Client: What is the target, and where is its site?

Consultant: It is a universal stress family protein from Collimonas, possibly just one domain. The site spans helices, loops and a little strand. All structures and binding effects discussed here are computed rather than measured.

Client: The target sequence is: MLKRILVAIDGSELGNNALRHGCALAKEQGCEIRALYINVDPFLAFPLLGVVYFQREQMLQAAAEQAAGVRAVALKVFDAFELRGDVQILDLQEKGKRVADLIREVSSRWNASVVVMGSHGLQGMQRLMLGSVAEHFLRIADCPVLIMKS

The starting binder, a nanobody numbered sequentially along its chain, is: EVQLQASGGGFVQPGGSLRLSCAASGYTFSGDNVGWFRQAPGKEREFVSAIITLNRDFTYYADSVKGRFTISRDNSKNTVYLQMNSLRAEDTATYYCAPLDPDGDNTIESLAKYWGQGTQVTVSS

Backbone model:
Amino acid sequence: MLKRILVAIDGSELGNNALRHGCALAKEQGCEIRALYINVDPFLAFPLLGVVYFQREQMLQAAAEQAAGVRAVALKVFDAFELRGDVQILDLQEKGKRVADLIREVSSRWNASVVVMGSHGLQGMQRLMLGSVAEHFLRIADCPVLIMKS
Amino acid sequence: EVQLQASGGGFVQPGGSLRLSCAASGYTFSGDNVGWFRQAPGKEREFVSAIITLNRDFTYYADSVKGRFTISRDNSKNTVYLQMNSLRAEDTATYYCAPLDPDGDNTIESLAKYWGQGTQVTVSS
């Protein structure tokens, strides 16, 4: 039965909708809920660009500001459902690890009953296509996964 | 996989200007995280410019085009542009655009699956 709901969020509207659905489930079932955002080091994500260190501080600050904004939105969603949900931010700084790997690590360590996520993230996709995070997570998940398409 | 279509190429004299467009065919495209690349005859494909979107846009340029080219996006039309000014003969190439995946492999080789036919830019007297 549902005890702990982990919602992977990313600042997209679809991710925010996934959080709203996770909150509705948590409210209905009396479950714990956690929103998880993975903050990817922009220099890890885009090595091809030859991103020079002179922009490093600006990009890292922008990534931190984005993470803070995502946290603020998640807290507002929890407040709207009158829930005491947890918001966890993890930095992805390790070469060779992907966003889906960290989601699996958290879901496993927290013993999540289900992971809820959007079918795609900030990059717009056709309705019938999965984004890279959802596609990867579905291959490695060790618990039920709920994919929100809208 | 998603393919992006580059357009707007043509023939110009040295010192001239062109504006290239990058858009997706048959799907919604946000314009986030896009790279421009080019390939001249007999040369390897090379990076030209990129736009990376976090809470705001960050732009990058190869040294050979910095100050002459400007990348931008129009969120209302979901299109990324490359404005090319002060064109030189060395800028003659086929130009391509591709999405850049924050969680993906963004090497020239791995991005090739996203390229269409590209658009030819020829700078000649």
């Amino acid at each position: 039965m549902l005890k702990r709901i982990l919602v992977a969020i990313d600042g997209s509207e679809l991710g925010n909708n996934a959080l709203r659905h996770g909150c509705a489930l948590a409210k209905e079932q009396g479950c714990e809920i956690r929103a998880l955002y993975i903050n990817v080091d922009p220099f890890l994500a885009f090595p091809l660009l030859g991103v020079v260190y002179f922009q490093r501080e600006q990009m890292l600050q922008a990534a931190a500001e984005q993470a803070a904004g995502v946290r603020a939105v998640a807290l507002k969603v929890f407040d709207a459902f009158e829930l005491r949900g947890d918001v966890q931010i993890l930095d992805l700084q390790e070469k060779g690890k992907r966003v889906a790997d960290l989601i699996r690590e958290v879901s496993s360590r927290w013993n999540a009953s289900v992971v809820v996520m959007g079918s795609h993230g900030l990059q717009g996709m056709q309705r019938l296509m999965l984004g890279s995070v959802a596609e990867h997570f579905l291959r490695i998940a060790d618990c039920p996964v709920l994919i929100m398409k809208s | 996989e998603v393919q992006l279509q580059a357009s707007g190429g043509g023939f110009v004299q040295p010192g001239g200007s062109l504006r290239l467009s990058c858009a997706a065919s048959g799907y919604t495209f946000s314009g986030d995280n896009v790279g421009w690349f080019r390939q001249a005859p007999g040369k390897e494909r090379e990076f030209v410019s990129a736009i990376i979107t976090l809470n705001r846009d960050f732009t990058y340029y190869a040294d050979s085009v910095k100050g002459r080219f400007t990348i931008s996006r129009d969120n209302s039309k979901n299109t990324v542009y490359l404005q090319m000014n002060s064109l030189r003969a060395e800028d003659t190439a086929t130009y391509y655009c591709a999405p850049l995946d924050p969680d993906g492999d963004n090497t020239i080789e791995s991005l090739a699956k996203y390229w269409g036919q590209g658009t030819q830019v020829t700078v000649s007297s």

The template is the best design so far. In this one, binder Asn33 in CDR1 grazes target Phe46 and Gln123, while Leu54 in CDR2 packs against target Met59, Ala62 and Ala63. Following p.Asn33Thr and p.Leu54His, how does binding compare?

Consultant: It is predicted to be worse, with no reliable pose. Polar histidine may suit that hydrophobic helix face poorly, though either change could be responsible.

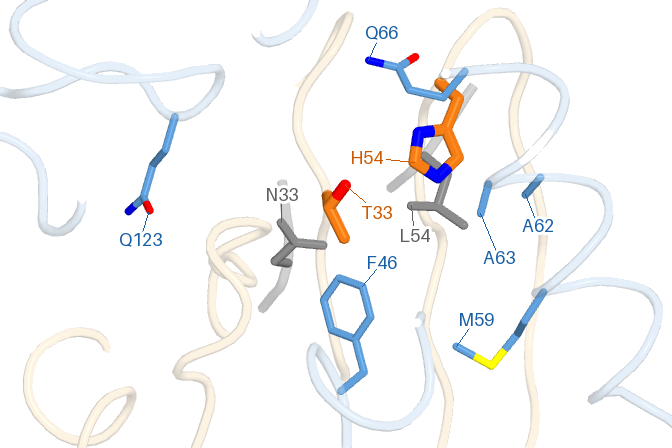
Binder p.Leu54His and p.Asn33Thr near target Phe46, Met59, Ala62 and Gln123, with old side chains gray, new ones orange and target residues blue. Throughout, dashed lines are the polar contacts of just the one model drawn; the text follows the consensus of the predictions, so the two can differ.

Client: Binder Phe58 in CDR2 rests on target Gln58, Met59 and Ala62. Does p.Phe58Glu retain, exceed or fall short of the template's binding?

Consultant: It falls far short in the prediction, and no convincing pose emerges. A carboxylate probably cannot replace a ring covering a largely nonpolar surface.

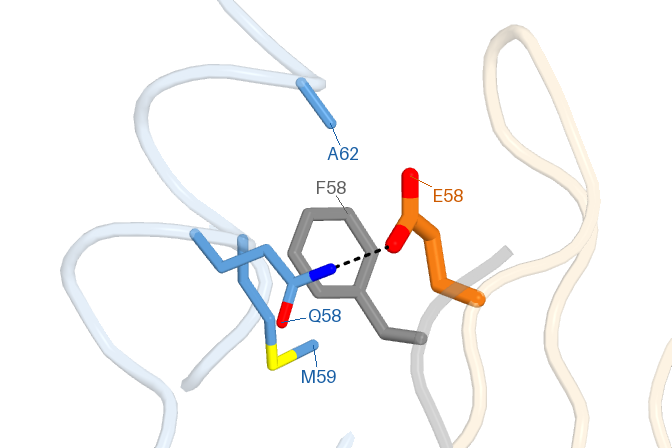
Binder p.Phe58Glu beside target Gln58, Met59 and Ala62.

Client: Binder Asn106 in CDR3 hydrogen-bonds to the backbone of target Ala45. What's the likely effect of p.Asn106Trp?

Consultant: A predicted gain, making this the template. Tryptophan packs against target Ala45, Phe46, Leu48 and Leu49, and burying that hydrophobic patch plausibly outweighs the lost hydrogen bond. The pose also shifts: binder Phe37 gains target Leu49, binder Tyr60 trades Leu49 for Phe46, and binder Leu100 leaves Phe46.

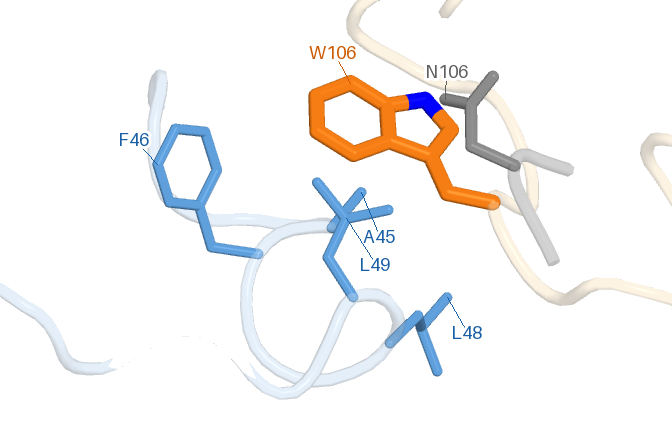
Binder p.Asn106Trp with target Ala45, Phe46, Leu48 and Leu49.

Client: Binder Ala50 in CDR2 has no steady contact, and Asp101 in CDR3 now only brushes target Arg98 and Ser132. Would p.Ala50Met with p.Asp101Glu make a stronger or weaker candidate?

Consultant: Stronger, the modelling suggests, so both carry forward. Met50 reaches target Phe46, Leu49 and Val51, while Glu101 forms a salt bridge with target Arg98 and a hydrogen bond to Ser132. Each longer side chain seems to close a gap, but their contributions cannot be separated.

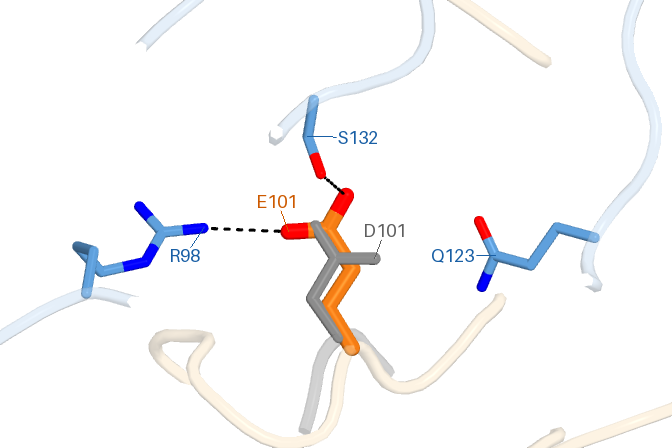
Binder p.Asp101Glu with target Arg98, Gln123 and Ser132.

Client: Binder Asn55 touches target Ala62 and hydrogen-bonds to Glu65, and binder Gly104 skims target Ala45 and Arg98. Phe58 and Glu101 keep their contacts, with Phe58 also on target Gln55. Where does a design with p.Asn55His, p.Phe58His, p.Glu101Asn and p.Gly104Phe stand?

Consultant: Far behind the template in predicted binding, without a trustworthy pose. Removing the charge at 101 and making the ring at 58 polar could both hurt, but no change is isolated.

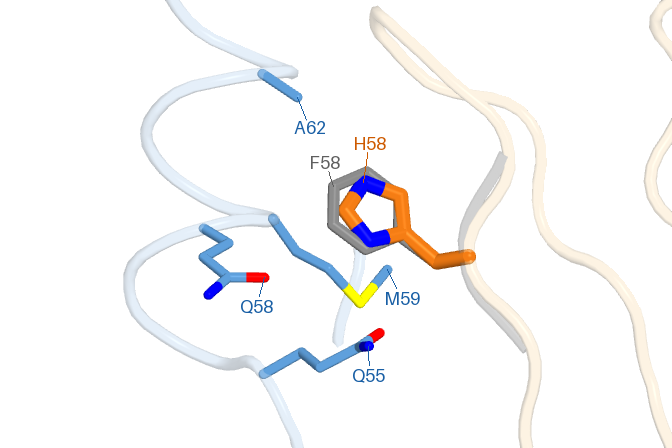
Binder p.Phe58His, laid onto the earlier pose, with target Gln55, Gln58, Met59 and Ala62.

Client: In CDR1, binder Thr28 grazes target Gln123 to Met125, and Ser30 packs against Gln123. In CDR3, binder Asp103 lies against target Arg98 and Val99, with hydrogen bonds to both and a salt bridge to Arg98. How does binding compare after p.Thr28Ser, p.Ser30Pro, p.Asp103Phe and p.Phe58Ile, which replaces the ring on Met59?

Consultant: It is predicted to be much worse, and the pose is uncertain. Phenylalanine cannot make the aspartate's side-chain bonds, and isoleucine lacks a flat ring. Either might matter, as might proline's backbone constraint.

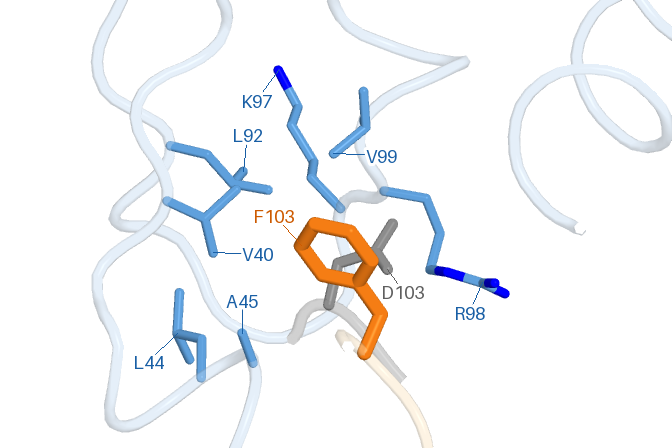
Binder p.Asp103Phe among target Val40, Lys97, Arg98 and Val99.

Client: Binder Gly26 lightly touches target Gln126, while Thr28, Leu54 and Asp103 sit as before. Does combining p.Gly26Ala, p.Thr28Arg, p.Leu54Phe and p.Asp103Glu retain the template's binding?

Consultant: It is computed to fall far short, with no dependable pose. Glutamate keeps the charge but may be too long for the bonds at 103, and phenylalanine may crowd the helix. The blame remains unassigned.

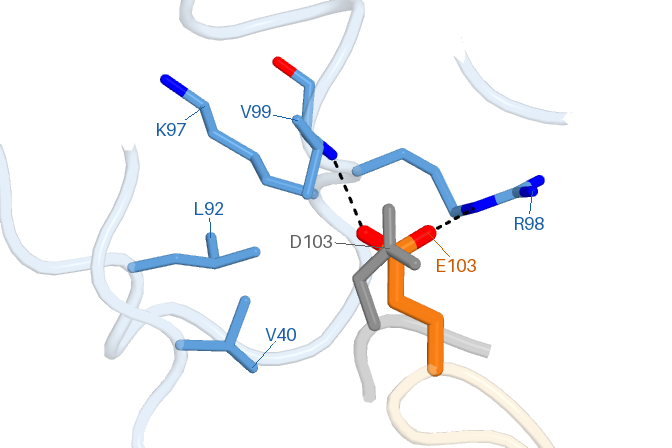
Binder p.Asp103Glu near target Lys97, Arg98 and Val99.

Client: Binder Asp32 in CDR1 just brushes target Leu122, and Thr28 still makes only glancing contacts. What's the likely effect of p.Thr28Ser with p.Asp32Phe?

Consultant: No real change is predicted, so the template stays. Neither new residue holds a steady contact, suggesting that these positions are peripheral.

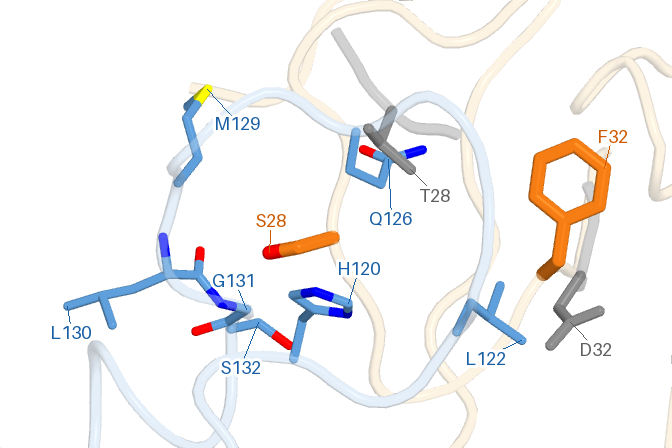
Binder p.Thr28Ser and p.Asp32Phe near target Leu122, Gln126 and Met129, with the old binder laid onto the new pose.

Client: Binder Tyr27 in CDR1 packs against target Gln126. Would p.Tyr27Leu be stronger or weaker?

Consultant: Neither; it seems equivalent in the model and is not kept. Leucine meets target Leu128 instead, perhaps exchanging one modest contact for another.

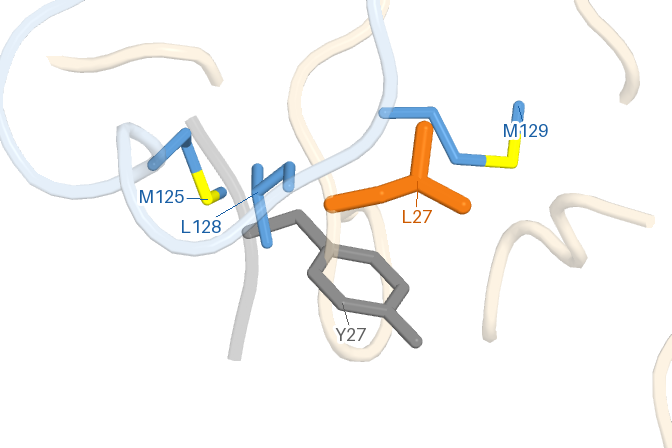
Binder p.Tyr27Leu near target Met125, Leu128 and Met129, with the old binder laid onto the new pose.

Client: Binder Thr59 in CDR2 has no steady contact, Leu54 covers target Met59, Ala62 and Ala63, and Thr28 and Asp32 remain marginal. Where does a design with p.Thr28Ser, p.Asp32Phe, p.Leu54Ile and p.Thr59Asp stand?

Consultant: Ahead in predicted binding, and it becomes the template. Ile54 keeps leucine's contacts and adds target Pro42, while Asp59 only grazes target Phe54 and Gln55. Ser28 and Phe32 make little or no contact, and that pair was neutral alone. A better fit from branched isoleucine is therefore plausible, though Asp59 may contribute.

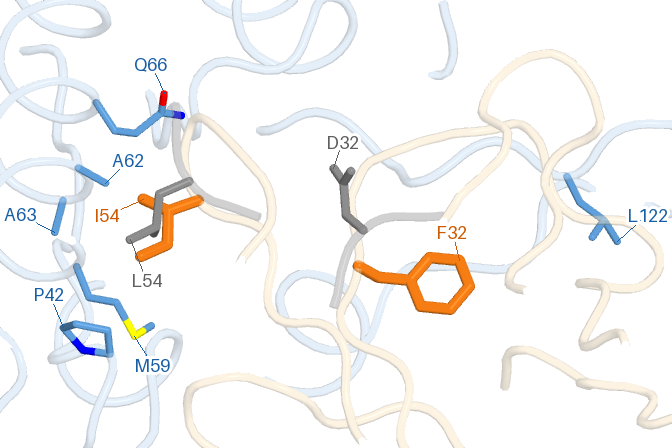
Binder p.Leu54Ile and p.Asp32Phe with target Pro42, Met59, Ala62, Ala63 and Leu122.

Client: Binder Phe58 still lies on target Gln58, Met59 and Ala62. Following p.Phe58Ala, how does binding compare?

Consultant: It is expected to be much worse, with no credible pose. Alanine adds neither charge nor bulk, so the loss of the ring's packing appears sufficient.

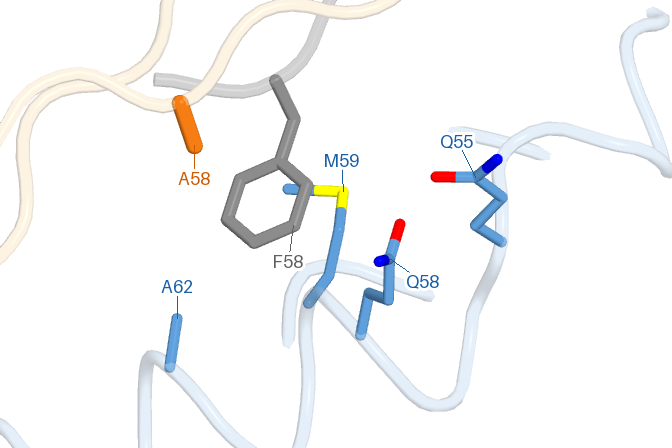
Binder p.Phe58Ala beside target Gln55, Gln58, Met59 and Ala62.

Client: Binder Tyr27 now lacks steady contact. In CDR2, Asn55 hydrogen-bonds to target Glu65 and Arg56 forms a salt bridge with it, while Asp103 still holds target Arg98 and Val99. Do p.Tyr27Ser, p.Asn55Asp, p.Arg56Ser and p.Asp103Asn together retain, exceed or fall short of the template's binding?

Consultant: They fall far short in the prediction, leaving the pose unresolved. The changes remove two salt bridges and could put a negative charge beside Glu65, so several causes are possible.

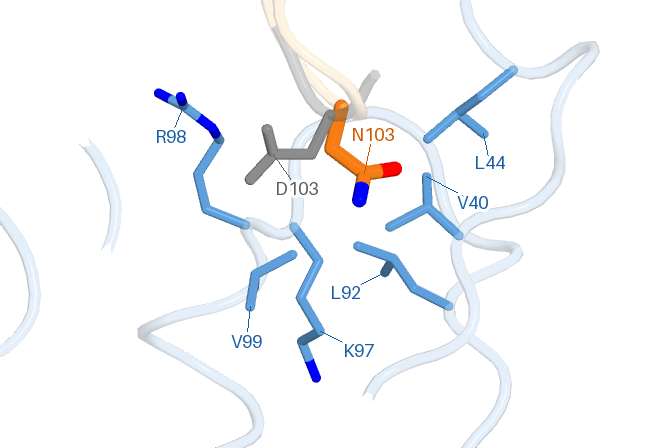
Binder p.Asp103Asn, laid onto the earlier pose, near target Lys97, Arg98 and Val99.

Client: What's the likely effect of p.Arg56Trp with p.Asp103Gln, replacing the partners of target Glu65 and Arg98?

Consultant: A large predicted loss, with no well-defined pose. Both replacements are neutral, so the missing charge pairs are a likely cause, though their shares are unknown.

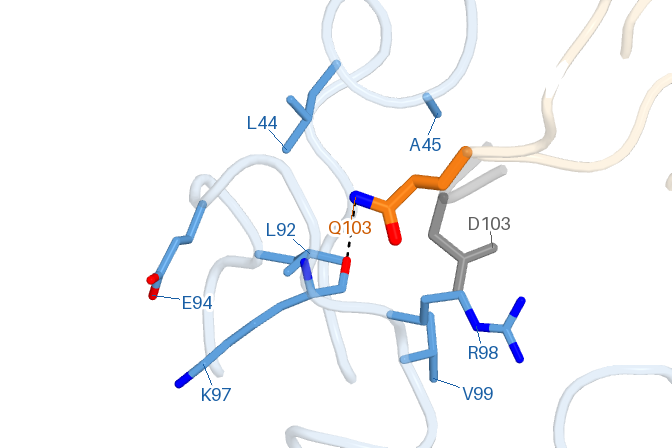
Binder p.Asp103Gln near target Lys97, Arg98 and Val99.

Client: Binder Ser28 makes glancing contact with target Gln123. Would p.Ser28Val be stronger or weaker?

Consultant: It seems equivalent by prediction, and the template stands. Valine merely brushes target Leu122, apparently burying too little to matter.

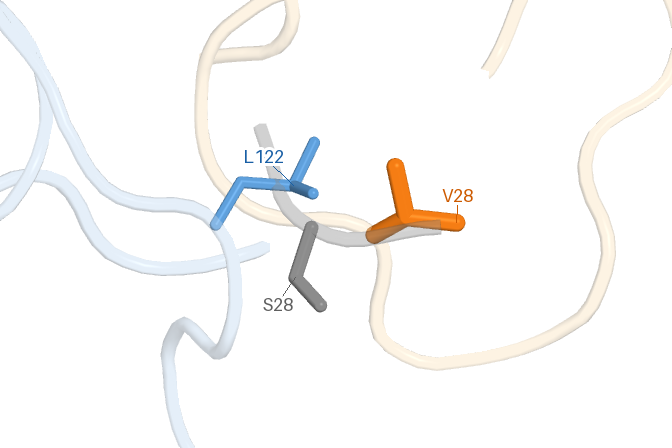
Binder p.Ser28Val near target Leu122, with the old binder laid onto the new pose.

Client: Binder Arg56 pairs with target Glu65, and binder Phe58 covers target Gln58, Met59 and Ala62. Where does p.Arg56Ser with p.Phe58Tyr stand?

Consultant: Far behind the template in modelled binding. Ser56 has no steady contact, and Tyr58 packs only against target Met59. The lost salt bridge, a poorly accommodated hydroxyl, or both may explain it.

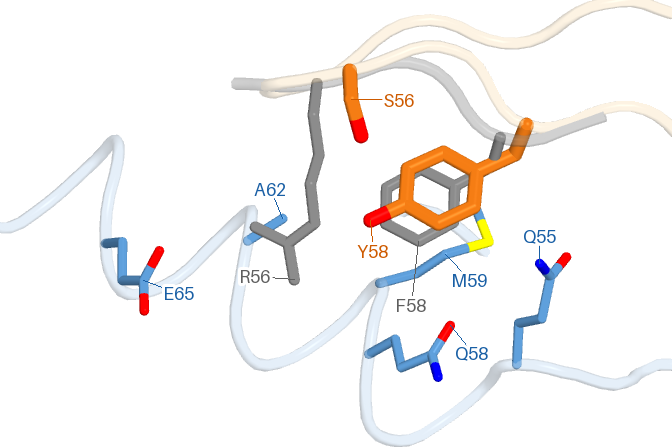
Binder p.Phe58Tyr and p.Arg56Ser with target Gln58, Met59, Ala62 and Glu65.

Client: Which design is best overall?

Consultant: The one carrying p.Thr28Ser, p.Asp32Phe, p.Ala50Met, p.Leu54Ile, p.Thr59Asp, p.Asp101Glu and p.Asn106Trp. It is predicted to bind far better than the start, with moderate confidence in its interface.

Its sequence is: EVQLQASGGGFVQPGGSLRLSCAASGYSFSGFNVGWFRQAPGKEREFVSMIITINRDFDYYADSVKGRFTISRDNSKNTVYLQMNSLRAEDTATYYCAPLEPDGDWTIESLAKYWGQGTQVTVSS

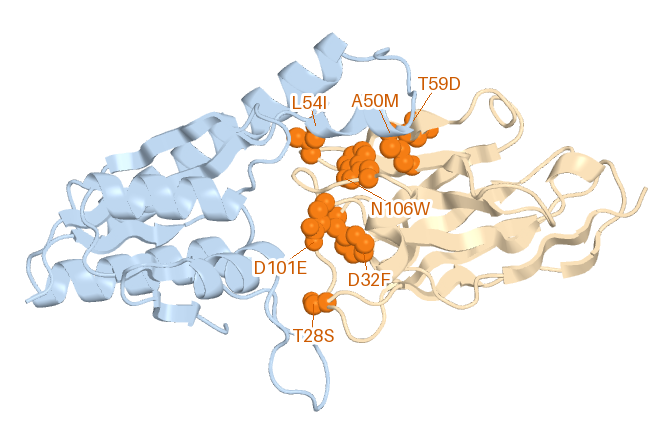
The final complex, with the target pale blue, the binder pale orange and side chains that differ from the start as orange spheres.

Client: What does this target want from a binder?

Consultant: The predictions favor hydrophobic cover with matched charges nearby. Binder Trp106 and Met50, supported by framework Phe37, Phe47 and Tyr60, cover the patch around target Phe46, Leu49 and Val51. The target helix bearing Met59 and Ala62 suits an aliphatic residue such as isoleucine at binder position 54 and phenylalanine at 58. Acidic binder residues Glu101 and Asp103 pair with target Arg98, while binder Asn55 and Arg56 engage target Glu65.

The predictions argue against shrinking or charging Phe58. They also discourage replacing Asp103 or Arg56, although those changes never came alone. Binder positions 27, 28 and 32 appear more tolerant, with little to gain from the changes tried there.